# Binder-side edits at a helical, arginine-rich surface: a nanobody against a carboxymuconolactone decarboxylase family protein

## Starting design and how it sits

The target is a carboxymuconolactone decarboxylase family protein from Actinomycetes; the sequence may be a single domain of it.

Target sequence: MLSTGPDAAPSPLPAHVAAQADELDPHFGEYLRLQSRMRSVSGPGTLTVRERAFATMSVDVHYQTLEESFEVHVRRALGAGATEQDVRAVLRFNAQFGTTRAWRAWKALNALLVTA

The binder is a nanobody of 120 residues, numbered sequentially along the chain rather than by an antibody scheme.

Starting binder sequence: QVQLQESGGGLVQPGGSLRLSCAASGSIDGIIVIGWYRQAPGKQREQVATITDEGGTNYADSVKGRFTISRDNAKNTVYLQMNSLKPEDTAVYYCNAFYYVSLEKVSHSWGQGTQVTVSS

This is the structural model for those sequences.
């Protein structure tokens, strides 16, 4: 059961991003707050930071959300201990499920690593 | 936007310690990844240590066990505790933040750098 209240852990969702989502639609704002809290869940039966980063990158490959969403997920993976080789391995592994989509993600990765 | 100011660099003998500070200001609640990079003369800039908004950390192999990154949210400051320093650690150390500008936009900020020199 999810709980919110005065003792809840701080949400990682930035206030200005949350406000922007609420202006678009309050329901999306609520989904983003829930999503942010769910990323903070730890313990038995939950994903590690590394596992979450790779899972979200794989979703980006197959939905082709290869701009800011993909960059955020890649940067979290690298910031949490993944190497460039690890990130590339995730993209390569996903090619079995859609080679063109994986190829496009590979090109997106190349572009964002150059601008770092 | 995020502005970063490094401090804490200096001259130290091999085996010594330094603590670098990176004070962040501006839209700091949007920071996704923040950390330290270094560049020695004639070398490419390399990642040293990072910490994410989810608490993940990363360390270069050359500094594991000697350097520790930490974050003080009350002071909006990220620290790099550098122990057992070696001449090979001599470099300009830069702070970098990757952060949300808005719902669908991200950006990077770099500090101006602080010199660390490890020499006898």
């Amino acid at each position: 059961m999810l709980s919110t209240g005065p003792d809840a852990a701080p949400s990682p969702l930035p206030a200005h991003v949350a406000a922007q989502a609420d202006e678009l639609d309050p329901h999306f704002g609520e989904y983003l707050r829930l999503q942010s809290r769910m990323r903070s869940v730890s313990g038995p039966g939950t994903l590690t930071v590394r596992e979450r980063a790779f899972a979200t990158m794989s979703v980006d490959v197959h939905y082709q959300t290869l701009e800011e969403s993909f960059e955020v997920h890649v940067r979290r993976a690298l910031g949490a201990g993944a190497t460039e080789q690890d990130v590339r391995a995730v993209l390569r592994f996903n090619a079995q499920f859609g080679t063109t989509r994986a190829w496009r993600a590979w090109k997106a990765l190349n572009a964002l690593l150059v601008t770092a | 936007q995020v502005q970063l100011q490094e401090s804490g660099g200096g001259l130290v003998q091999p085996g010594g310690s330094l603590r670098l500070s990176c004070a962040a200001s501006g839209s700091i609640d949007g920071i996704i990844v923040i950390g330290w990079y270094r560049q020695a003369p004639g070398k490419q800039r390399e990642q040293v240590a990072t910490i994410t908004d989810e608490g993940g950390t990363n360390y270069a192999d050359s500094v594991k066990g000697r350097f520790t990154i930490s974050r003080d949210n009350a002071k909006n400051t990220v620290y790099l505790q550098m122990n057992s320093l070696k001449p090979e650690d001599t470099a300009v150390y830069y702070c970098n933040a990757f952060y949300y500008v808005s719902l669908e936009k991200v950006s990077h900020s770099w500090g101006q750098g602080t010199q660390v020199t490890v020499s006898s």

Structures and rankings alike are computed, not measured. Whether any of these designs really binds is unknown.

In the starting model, all three CDRs meet the target. In CDR1, Asp29 lies against target Pro14, and Ile32 and Val33 rest near target Val72, Arg75 and Arg76. In CDR2, Asp53 and Glu54 form salt bridges with target arginines: Asp53 with Arg76, and Glu54 with Arg39, Arg52 and Arg76. Thr50, Thr52 and Asn58, also in CDR2, meet the stretch from Leu78 to Gly81. In CDR3, Phe98 covers target Glu71, Val72 and Arg75, while Tyr100, Val101 and Leu103 run along His16, Val17 and Gln20.

Each round below edits the reference, meaning the best-ranked design so far.

## Round 1: Phe98Tyr + Leu103Gln

Phe98Tyr + Leu103Gln, both in CDR3, is predicted to be tolerated: the design ranks level with the reference, which stays unchanged. Phe98 lies across target Glu71, Val72 and Arg75; Tyr98 keeps only Arg75, to which it adds a hydrogen bond. Leu103 gives up its contacts with target Val17 and Gln20, and Gln103 finds no lasting replacement. The binder also shifts, and Asp29 gains a backbone hydrogen bond with target Ala15. These gains may offset the losses, though the pair cannot show what each edit does.

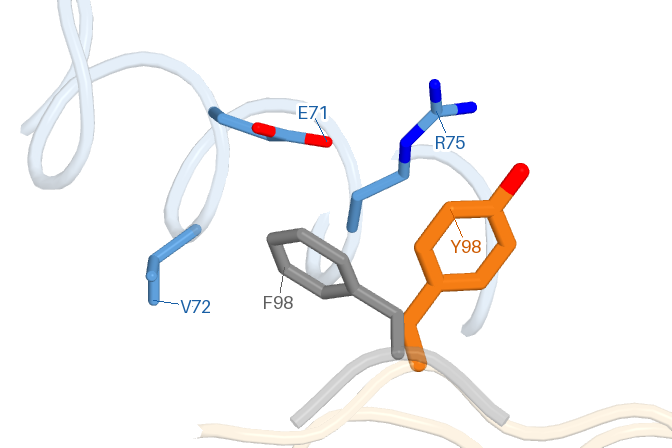
Close-up of Phe98Tyr near target Glu71, Val72 and Arg75, with the old side chain gray, the new one orange and the target residues blue. Here and below, any dashes link polar atoms that lie close in one sampled model; the text goes by what most predictions agree on, which may be fewer bonds.

## Round 2: Ser102Ala

With Ser102Ala in CDR3, the modelled interaction is essentially unchanged, and the reference stands. Ser102 only grazes target His16, Val17 and Gln20, and Ala102 does the same. Both side chains are small, so the swap probably alters little at this edge of the interface. Neighbouring Leu103 picks up a contact with target Leu32, without a visible effect on the ranking.

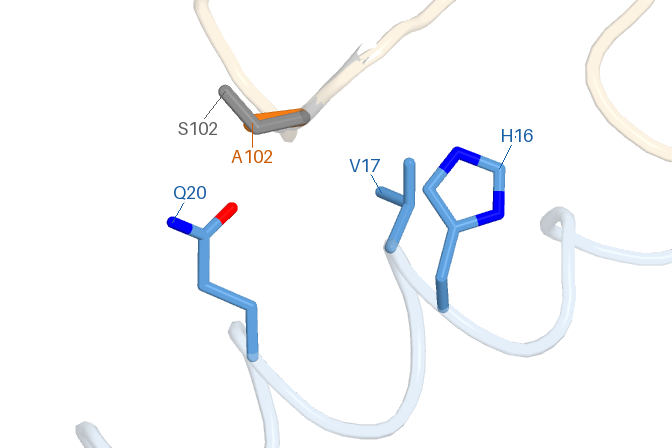
Close-up of Ser102Ala near target His16, Val17 and Gln20.

## Round 3: Gly30Arg + Gly56Leu

Gly30Arg in CDR1 + Gly56Leu in CDR2 leaves the ranking where it was, and neither edit is carried forward. Both glycines start with only light contact. Arg30 now rests on target His16, and Leu56 reaches target Val49 and Ala80. The binder moves, however: Asp29 loses Pro14 and its hydrogen bond to the backbone of Ala15, and Thr50 loses its hydrogen bond to the backbone of Gly79. The likely reading is that the new contacts are paid for with old ones.

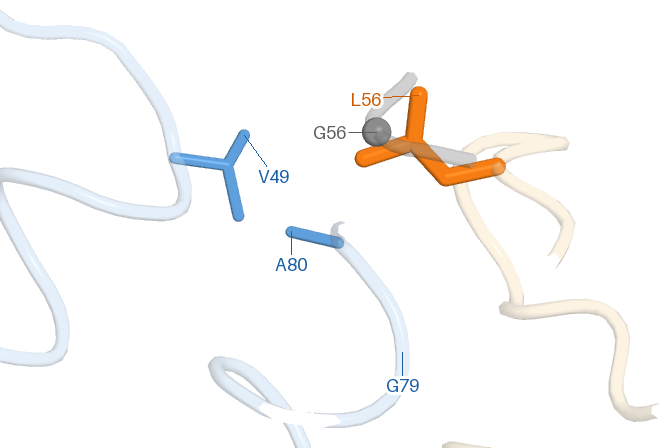
Close-up of Gly56Leu near target Val49, Gly79 and Ala80.

## Round 4: Ile51Leu + Ser102Val

Ile51Leu in CDR2 + Ser102Val in CDR3 ranks higher than the reference, and both edits are carried forward. The direct contacts do not explain why. Ile51 only grazes target Gly79, and Leu51 has no lasting contact at all; Val102 touches His16 and Gln20 as lightly as Ser102 did. The visible gains are elsewhere, with Thr52 now meeting target Arg76 and His108 meeting Arg75. Which edit matters remains open.

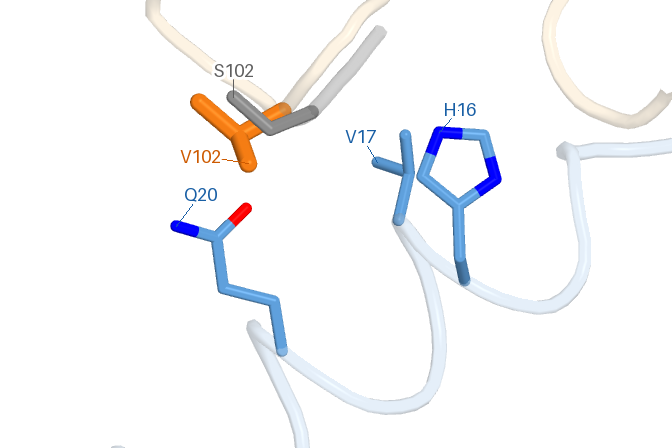
Close-up of Ser102Val near target His16, Val17 and Gln20.

## Round 5: Gly30Ser + Phe98Tyr

Gly30Ser in CDR1 + Phe98Tyr in CDR3 is predicted to be strongly damaging, and the reference keeps Gly30 and Phe98. The model no longer settles on a trustworthy placement of the binder, so there are no new contacts to interpret. In the reference, Gly30 lies lightly beside target Pro14 and His16, and Phe98 covers Glu71, Val72 and Arg75. Phe98Tyr also appears in Round 1, in a different pair and an earlier reference, without a loss. The size of this drop is therefore unexplained.

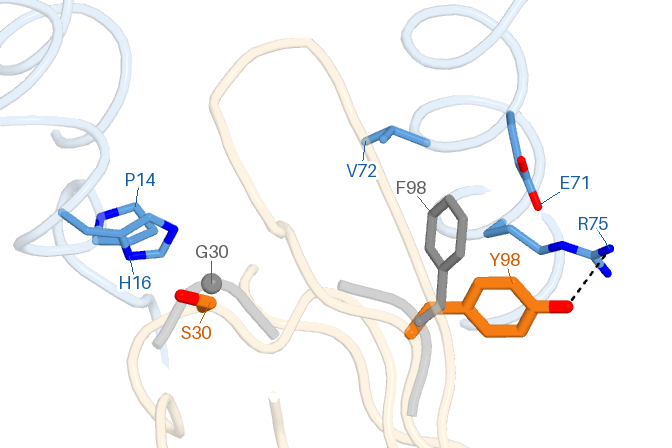
Close-up of Gly30Ser + Phe98Tyr near target Pro14, His16, Glu71, Val72 and Arg75.

## Round 6: Thr52Asp + Phe98Leu

For Thr52Asp in CDR2 + Phe98Leu in CDR3, the modelled interaction gets weaker, and the reference is retained. Thr52 rests on target Arg76, Gly79 and Ala80, whereas Asp52 makes only glancing contact there. Leu98 keeps Glu71 but loses Val72 and Arg75. The binder shifts as well, costing Ile32 its contact with Arg76 and Thr50 its hydrogen bond to the backbone of Gly79. Leucine lacks the aromatic ring of phenylalanine, which may contribute to the poorer coverage, but the two edits cannot be separated.

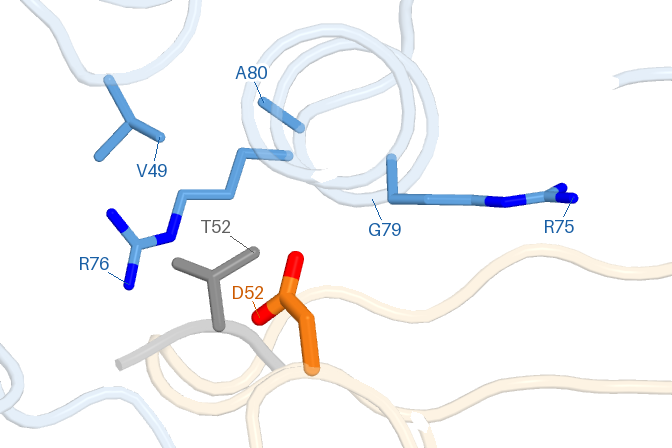
Close-up of Thr52Asp near target Val49, Arg75, Arg76, Gly79 and Ala80.

## Round 7: Asp53Asn + Gly56Phe

Asp53Asn + Gly56Phe, both in CDR2, ranks lower than the reference and is dropped. Asp53 forms a salt bridge with target Arg76 and a backbone hydrogen bond with Ser11; Asn53 merely grazes Pro12. Phe56 does gain contact with Val49 and Ala80, yet nearby Glu54 loses its salt bridge to Arg39. Asparagine is uncharged and cannot replace the salt bridge, a plausible part of the loss, though Gly56Phe may share in it.

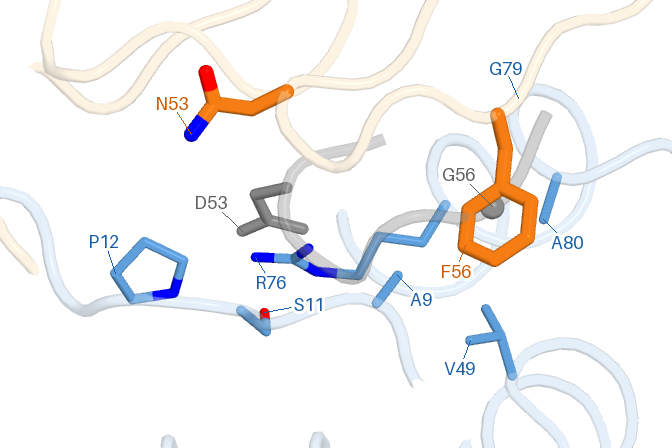
Close-up of Asp53Asn + Gly56Phe near target Ala9, Ser11, Pro12, Val49, Arg76, Gly79 and Ala80.

## Round 8: Leu51Lys + Val102Arg

Leu51Lys in CDR2 + Val102Arg in CDR3 is predicted to be tolerated, with no real change in rank; the reference keeps Leu51 and Val102. Neither Leu51 nor Lys51 has a lasting contact with the target. Val102 lightly touches His16 and Gln20, and Arg102 adds an equally light touch on Val17. With so little contact on either side of the swap, a small effect is unsurprising.

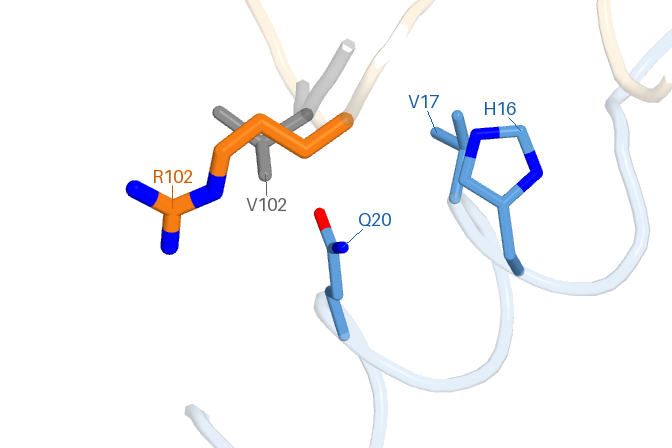
Close-up of Val102Arg near target His16, Val17 and Gln20.

## Round 9: Phe98Glu + Val101His

Phe98Glu + Val101His, two neighbouring CDR3 edits, falls far below the reference, which does not change. No reliable placement of the binder emerges, so the new contacts cannot be read. What is at stake is clear from the reference: Phe98 covers target Glu71, Val72 and Arg75, and the backbone of Val101 hydrogen-bonds to His16. One likely contributor is that Glu98 puts a negative charge near target Glu71, which carries the same charge.

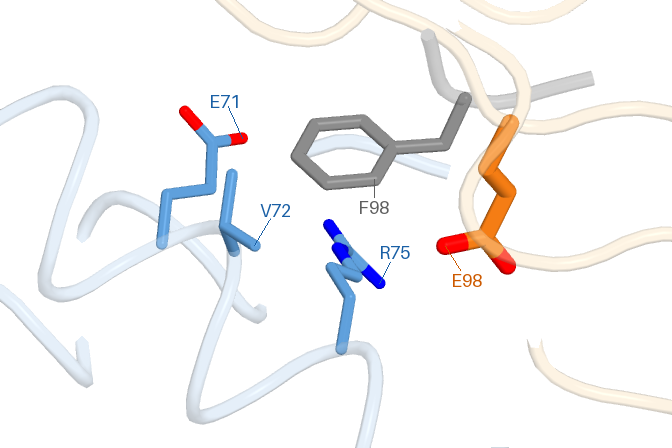
Close-up of Phe98Glu near target Glu71, Val72 and Arg75.

## Round 10: Asn58Tyr

Asn58Tyr in CDR2 is predicted to be advantageous, and Tyr58 joins the reference. This edit is tested alone, so the gain belongs to it. Asn58 hydrogen-bonds to the backbone of target Leu78, shares a backbone hydrogen bond with Gly79, and lies against Ala80 and Gly81. Tyr58 gives up those hydrogen bonds but still covers Ala80 and Gly81, while Gln47 in the framework now hydrogen-bonds to the backbone of Leu78. The larger aromatic side chain may make more of this surface, although the contacts alone do not prove it.

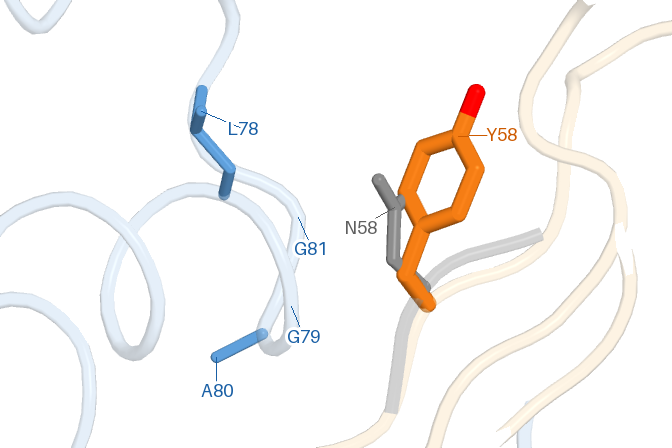
Close-up of Asn58Tyr near target Leu78, Gly79, Ala80 and Gly81.

## Round 11: Asp53Ser + Tyr59Ser

Asp53Ser + Tyr59Ser in CDR2 weakens the modelled interaction, so the reference retains Asp53 and Tyr59. Residue 59 has no lasting target contact before or after. At position 53, the salt bridge with target Arg76 and the backbone hydrogen bond with Ser11 give way to a light touch on Ser11. Glu54 also loses its salt bridge with Arg52. The missing negative charge is a reasonable explanation, with the caveat that Tyr59Ser might act indirectly.

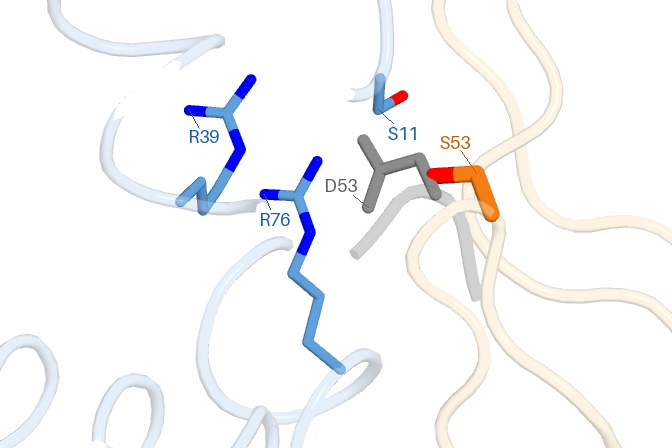
Close-up of Asp53Ser near target Ser11, Arg39 and Arg76.

## Round 12: Thr50His + Glu54Gln

Thr50His + Glu54Gln, again in CDR2, ranks far lower, and the reference remains as it was. Glu54 forms salt bridges with target Arg39, Arg52 and Arg76; Gln54 rests on Pro10, Val49 and Arg76 but forms none. Thr50 hydrogen-bonds to the backbone of Gly79, a bond His50 does not keep. The binder also shifts. Glutamine is close to glutamate in size but neutral, so lost charge probably contributes, alongside whatever Thr50His costs.

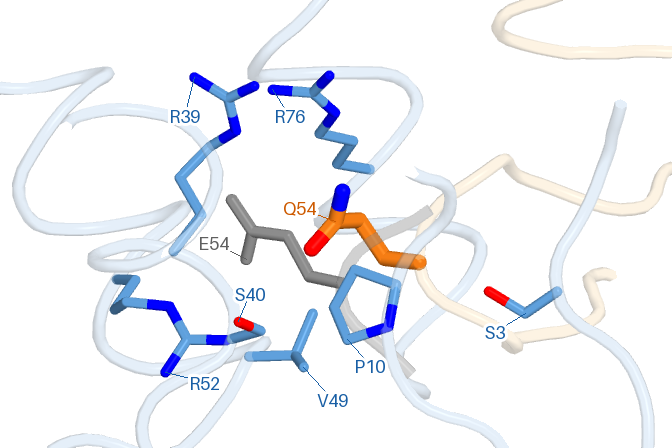
Close-up of Glu54Gln near target Ser3, Pro10, Arg39, Ser40, Val49, Arg52 and Arg76.

## Round 13: Leu51Phe + Thr52Leu

Leu51Phe + Thr52Leu, adjacent in CDR2, ranks higher, and both edits enter the reference. Leu51 lightly touches target Ala8, while Phe51 lies firmly against it. Thr52 meets Arg76, Gly79 and Ala80; Leu52 trades Ala80 for Val49 and keeps the other two. Larger nonpolar side chains plausibly suit the nonpolar Ala8 and Val49. The pair does not reveal how the benefit is divided.

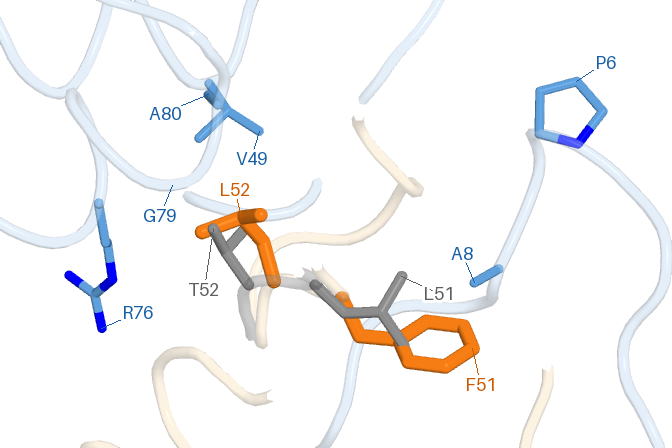
Close-up of Leu51Phe + Thr52Leu near target Pro6, Ala8, Val49, Arg76, Gly79 and Ala80.

## Round 14: Tyr100His + Leu103Ser

Tyr100His + Leu103Ser in CDR3 is predicted to be damaging, and neither edit is kept. Tyr100 covers target Val17 and Val72, and its backbone hydrogen-bonds to His16; His100 only skims His16 and Val72. Leu103 lies against Val17 and Leu32, with a backbone hydrogen bond to Gln20, while Ser103 holds nothing lasting. The binder shifts too. Smaller, more polar side chains are probably a poor match for these nonpolar target residues, but the blame cannot be divided.

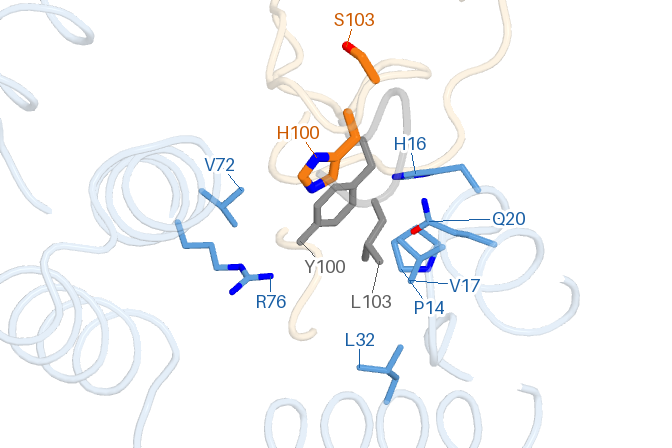
Close-up of Tyr100His + Leu103Ser near target Pro14, His16, Val17, Gln20, Leu32, Val72 and Arg76.

## Round 15: Phe51Asn + Tyr58Leu

With Phe51Asn + Tyr58Leu in CDR2, the modelled interaction gets much weaker, and the reference holds on to Phe51 and Tyr58. Asn51 only brushes target Ala8, which Phe51 covers. Leu58 still meets Ala80 but loses Gly79, and Gln47 loses its hydrogen bond to the backbone of Leu78. Losing two aromatic side chains together may account for part of the drop; the listed contacts seem modest for its size.

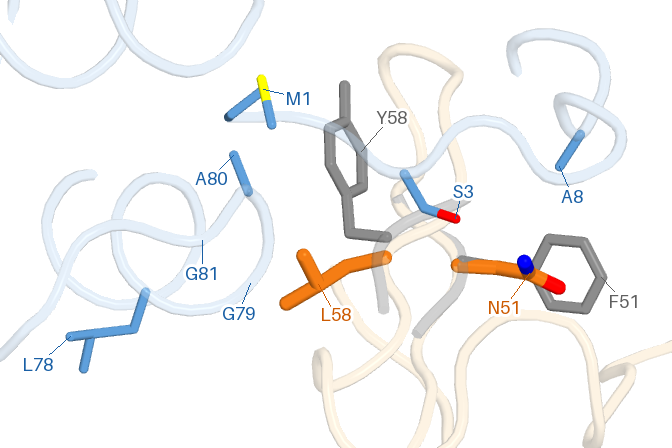
Close-up of Phe51Asn + Tyr58Leu near target Met1, Ser3, Ala8, Leu78, Gly79, Ala80 and Gly81.

## Round 16: Phe51Ile

Phe51Ile in CDR2 makes no appreciable difference to the ranking, and Phe51 stays in the reference. Phe51 lies against target Ala8, whereas Ile51 has no lasting contact. Elsewhere, Arg71 in the framework gains a hydrogen bond to Ser11, and Val106 swaps its side-chain contact with Glu68 for a backbone hydrogen bond. Since this edit is tested alone, it suggests that the contact with Ala8 is dispensable when a nonpolar residue remains at position 51.

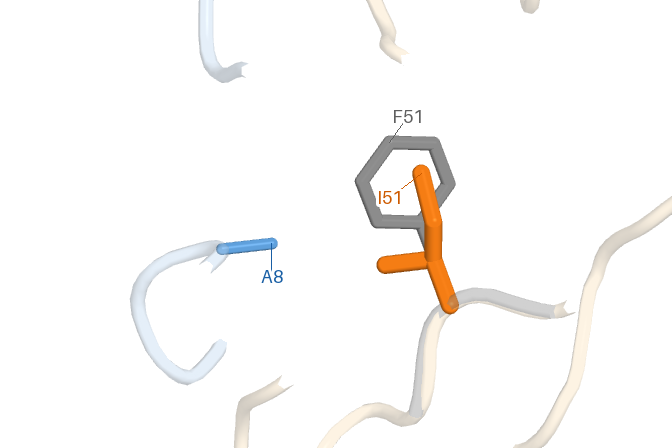
Close-up of Phe51Ile near target Ala8.

## Round 17: Glu54Phe

Glu54Phe in CDR2 ranks lower, and Glu54 remains in the reference. Phe54 still lies against target Arg39, Val49 and Arg76, just as Glu54 does. What disappears is the set of salt bridges to Arg39, Arg52 and Arg76. With no second edit to confuse matters, the likely reason is the loss of negative charge: nonpolar bulk does not make up for it among three arginines.

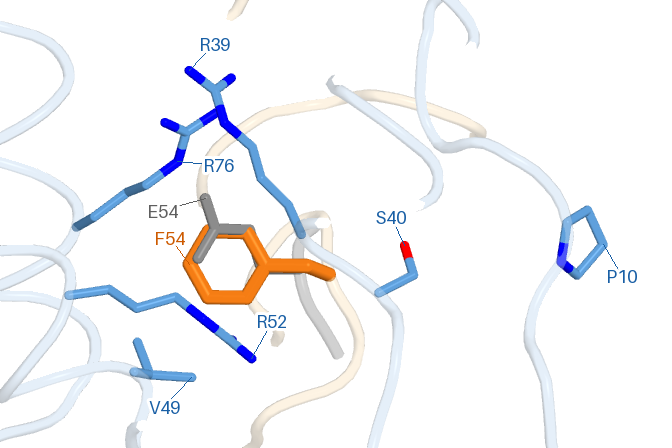
Close-up of Glu54Phe near target Pro10, Arg39, Ser40, Val49, Arg52 and Arg76.

## Round 18: Gly56Trp + Val101Tyr

Gly56Trp in CDR2 + Val101Tyr in CDR3 is predicted to be strongly damaging, and the reference is unchanged. Trp56 gains target Ser42 and Val49, but the backbone hydrogen bond between Gly56 and Ala8 is lost. So is the one from the backbone of Val101 to His16, and Glu54 loses its salt bridge with Arg52. The added bulk may disturb these neighbours, though the pair leaves the main cause unresolved.

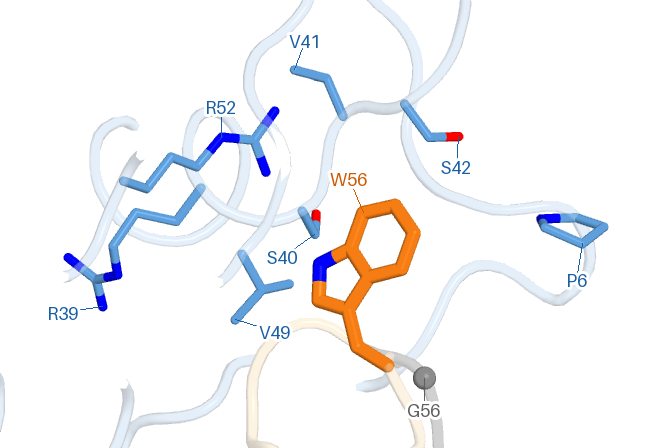
Close-up of Gly56Trp near target Pro6, Arg39, Ser40, Val41, Ser42, Val49 and Arg52.

## The final design

The best-ranked design is the reference from Round 13. It differs from the start by Ile51Phe, Thr52Leu, Asn58Tyr and Ser102Val, and its predicted interaction is much stronger than the starting design's.

Final binder sequence: QVQLQESGGGLVQPGGSLRLSCAASGSIDGIIVIGWYRQAPGKQREQVATFLDEGGTYYADSVKGRFTISRDNAKNTVYLQMNSLKPEDTAVYYCNAFYYVVLEKVSHSWGQGTQVTVSS

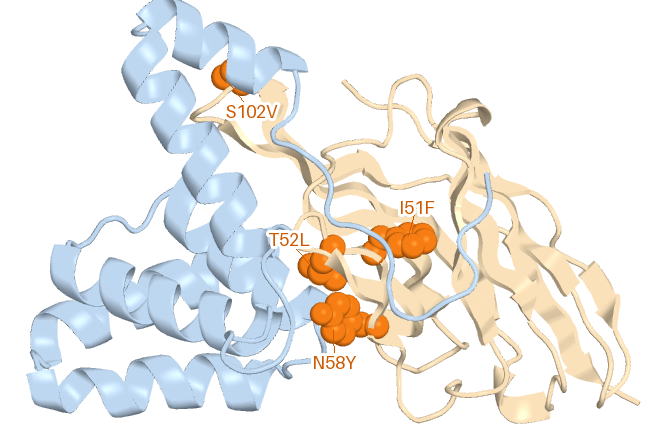
The whole final complex, with the target pale blue, the binder pale orange and the side chains that differ from the start shown as orange spheres.

## What this target wants from a binder

The predictions favor negative charge in CDR2 facing target Arg39, Arg52 and Arg76. Glu54 has the clearest support: phenylalanine alone weakens the modelled interaction, and glutamine does so within a pair. Asp53 also appears to need its charge, since asparagine and serine both rank lower, though each arrives with another edit.

Around target Val49 and the stretch from Leu78 to Gly81, the predictions favor tyrosine at position 58, a gain seen in isolation, and leucine at 52, a gain shared with Leu51Phe. Position 51 accepts phenylalanine or isoleucine equally well in the final setting.

In CDR3, Phe98 is best kept as the cover for Glu71, Val72 and Arg75. Leucine and glutamate both appear in losing pairs, and tyrosine gives conflicting results. Tyr100 and Leu103 serve the nonpolar patch of Val17, Leu32 and Val72, although glutamine at 103 is tolerated in one pair. Val101 is also safer left alone, as both pairs that change it rank far lower. Position 102 is permissive.

The predictions advise against neutralizing the CDR2 acids, placing an acid at 98, or putting a large aromatic residue at 56. That last warning rests on paired edits only, so it is the more tentative.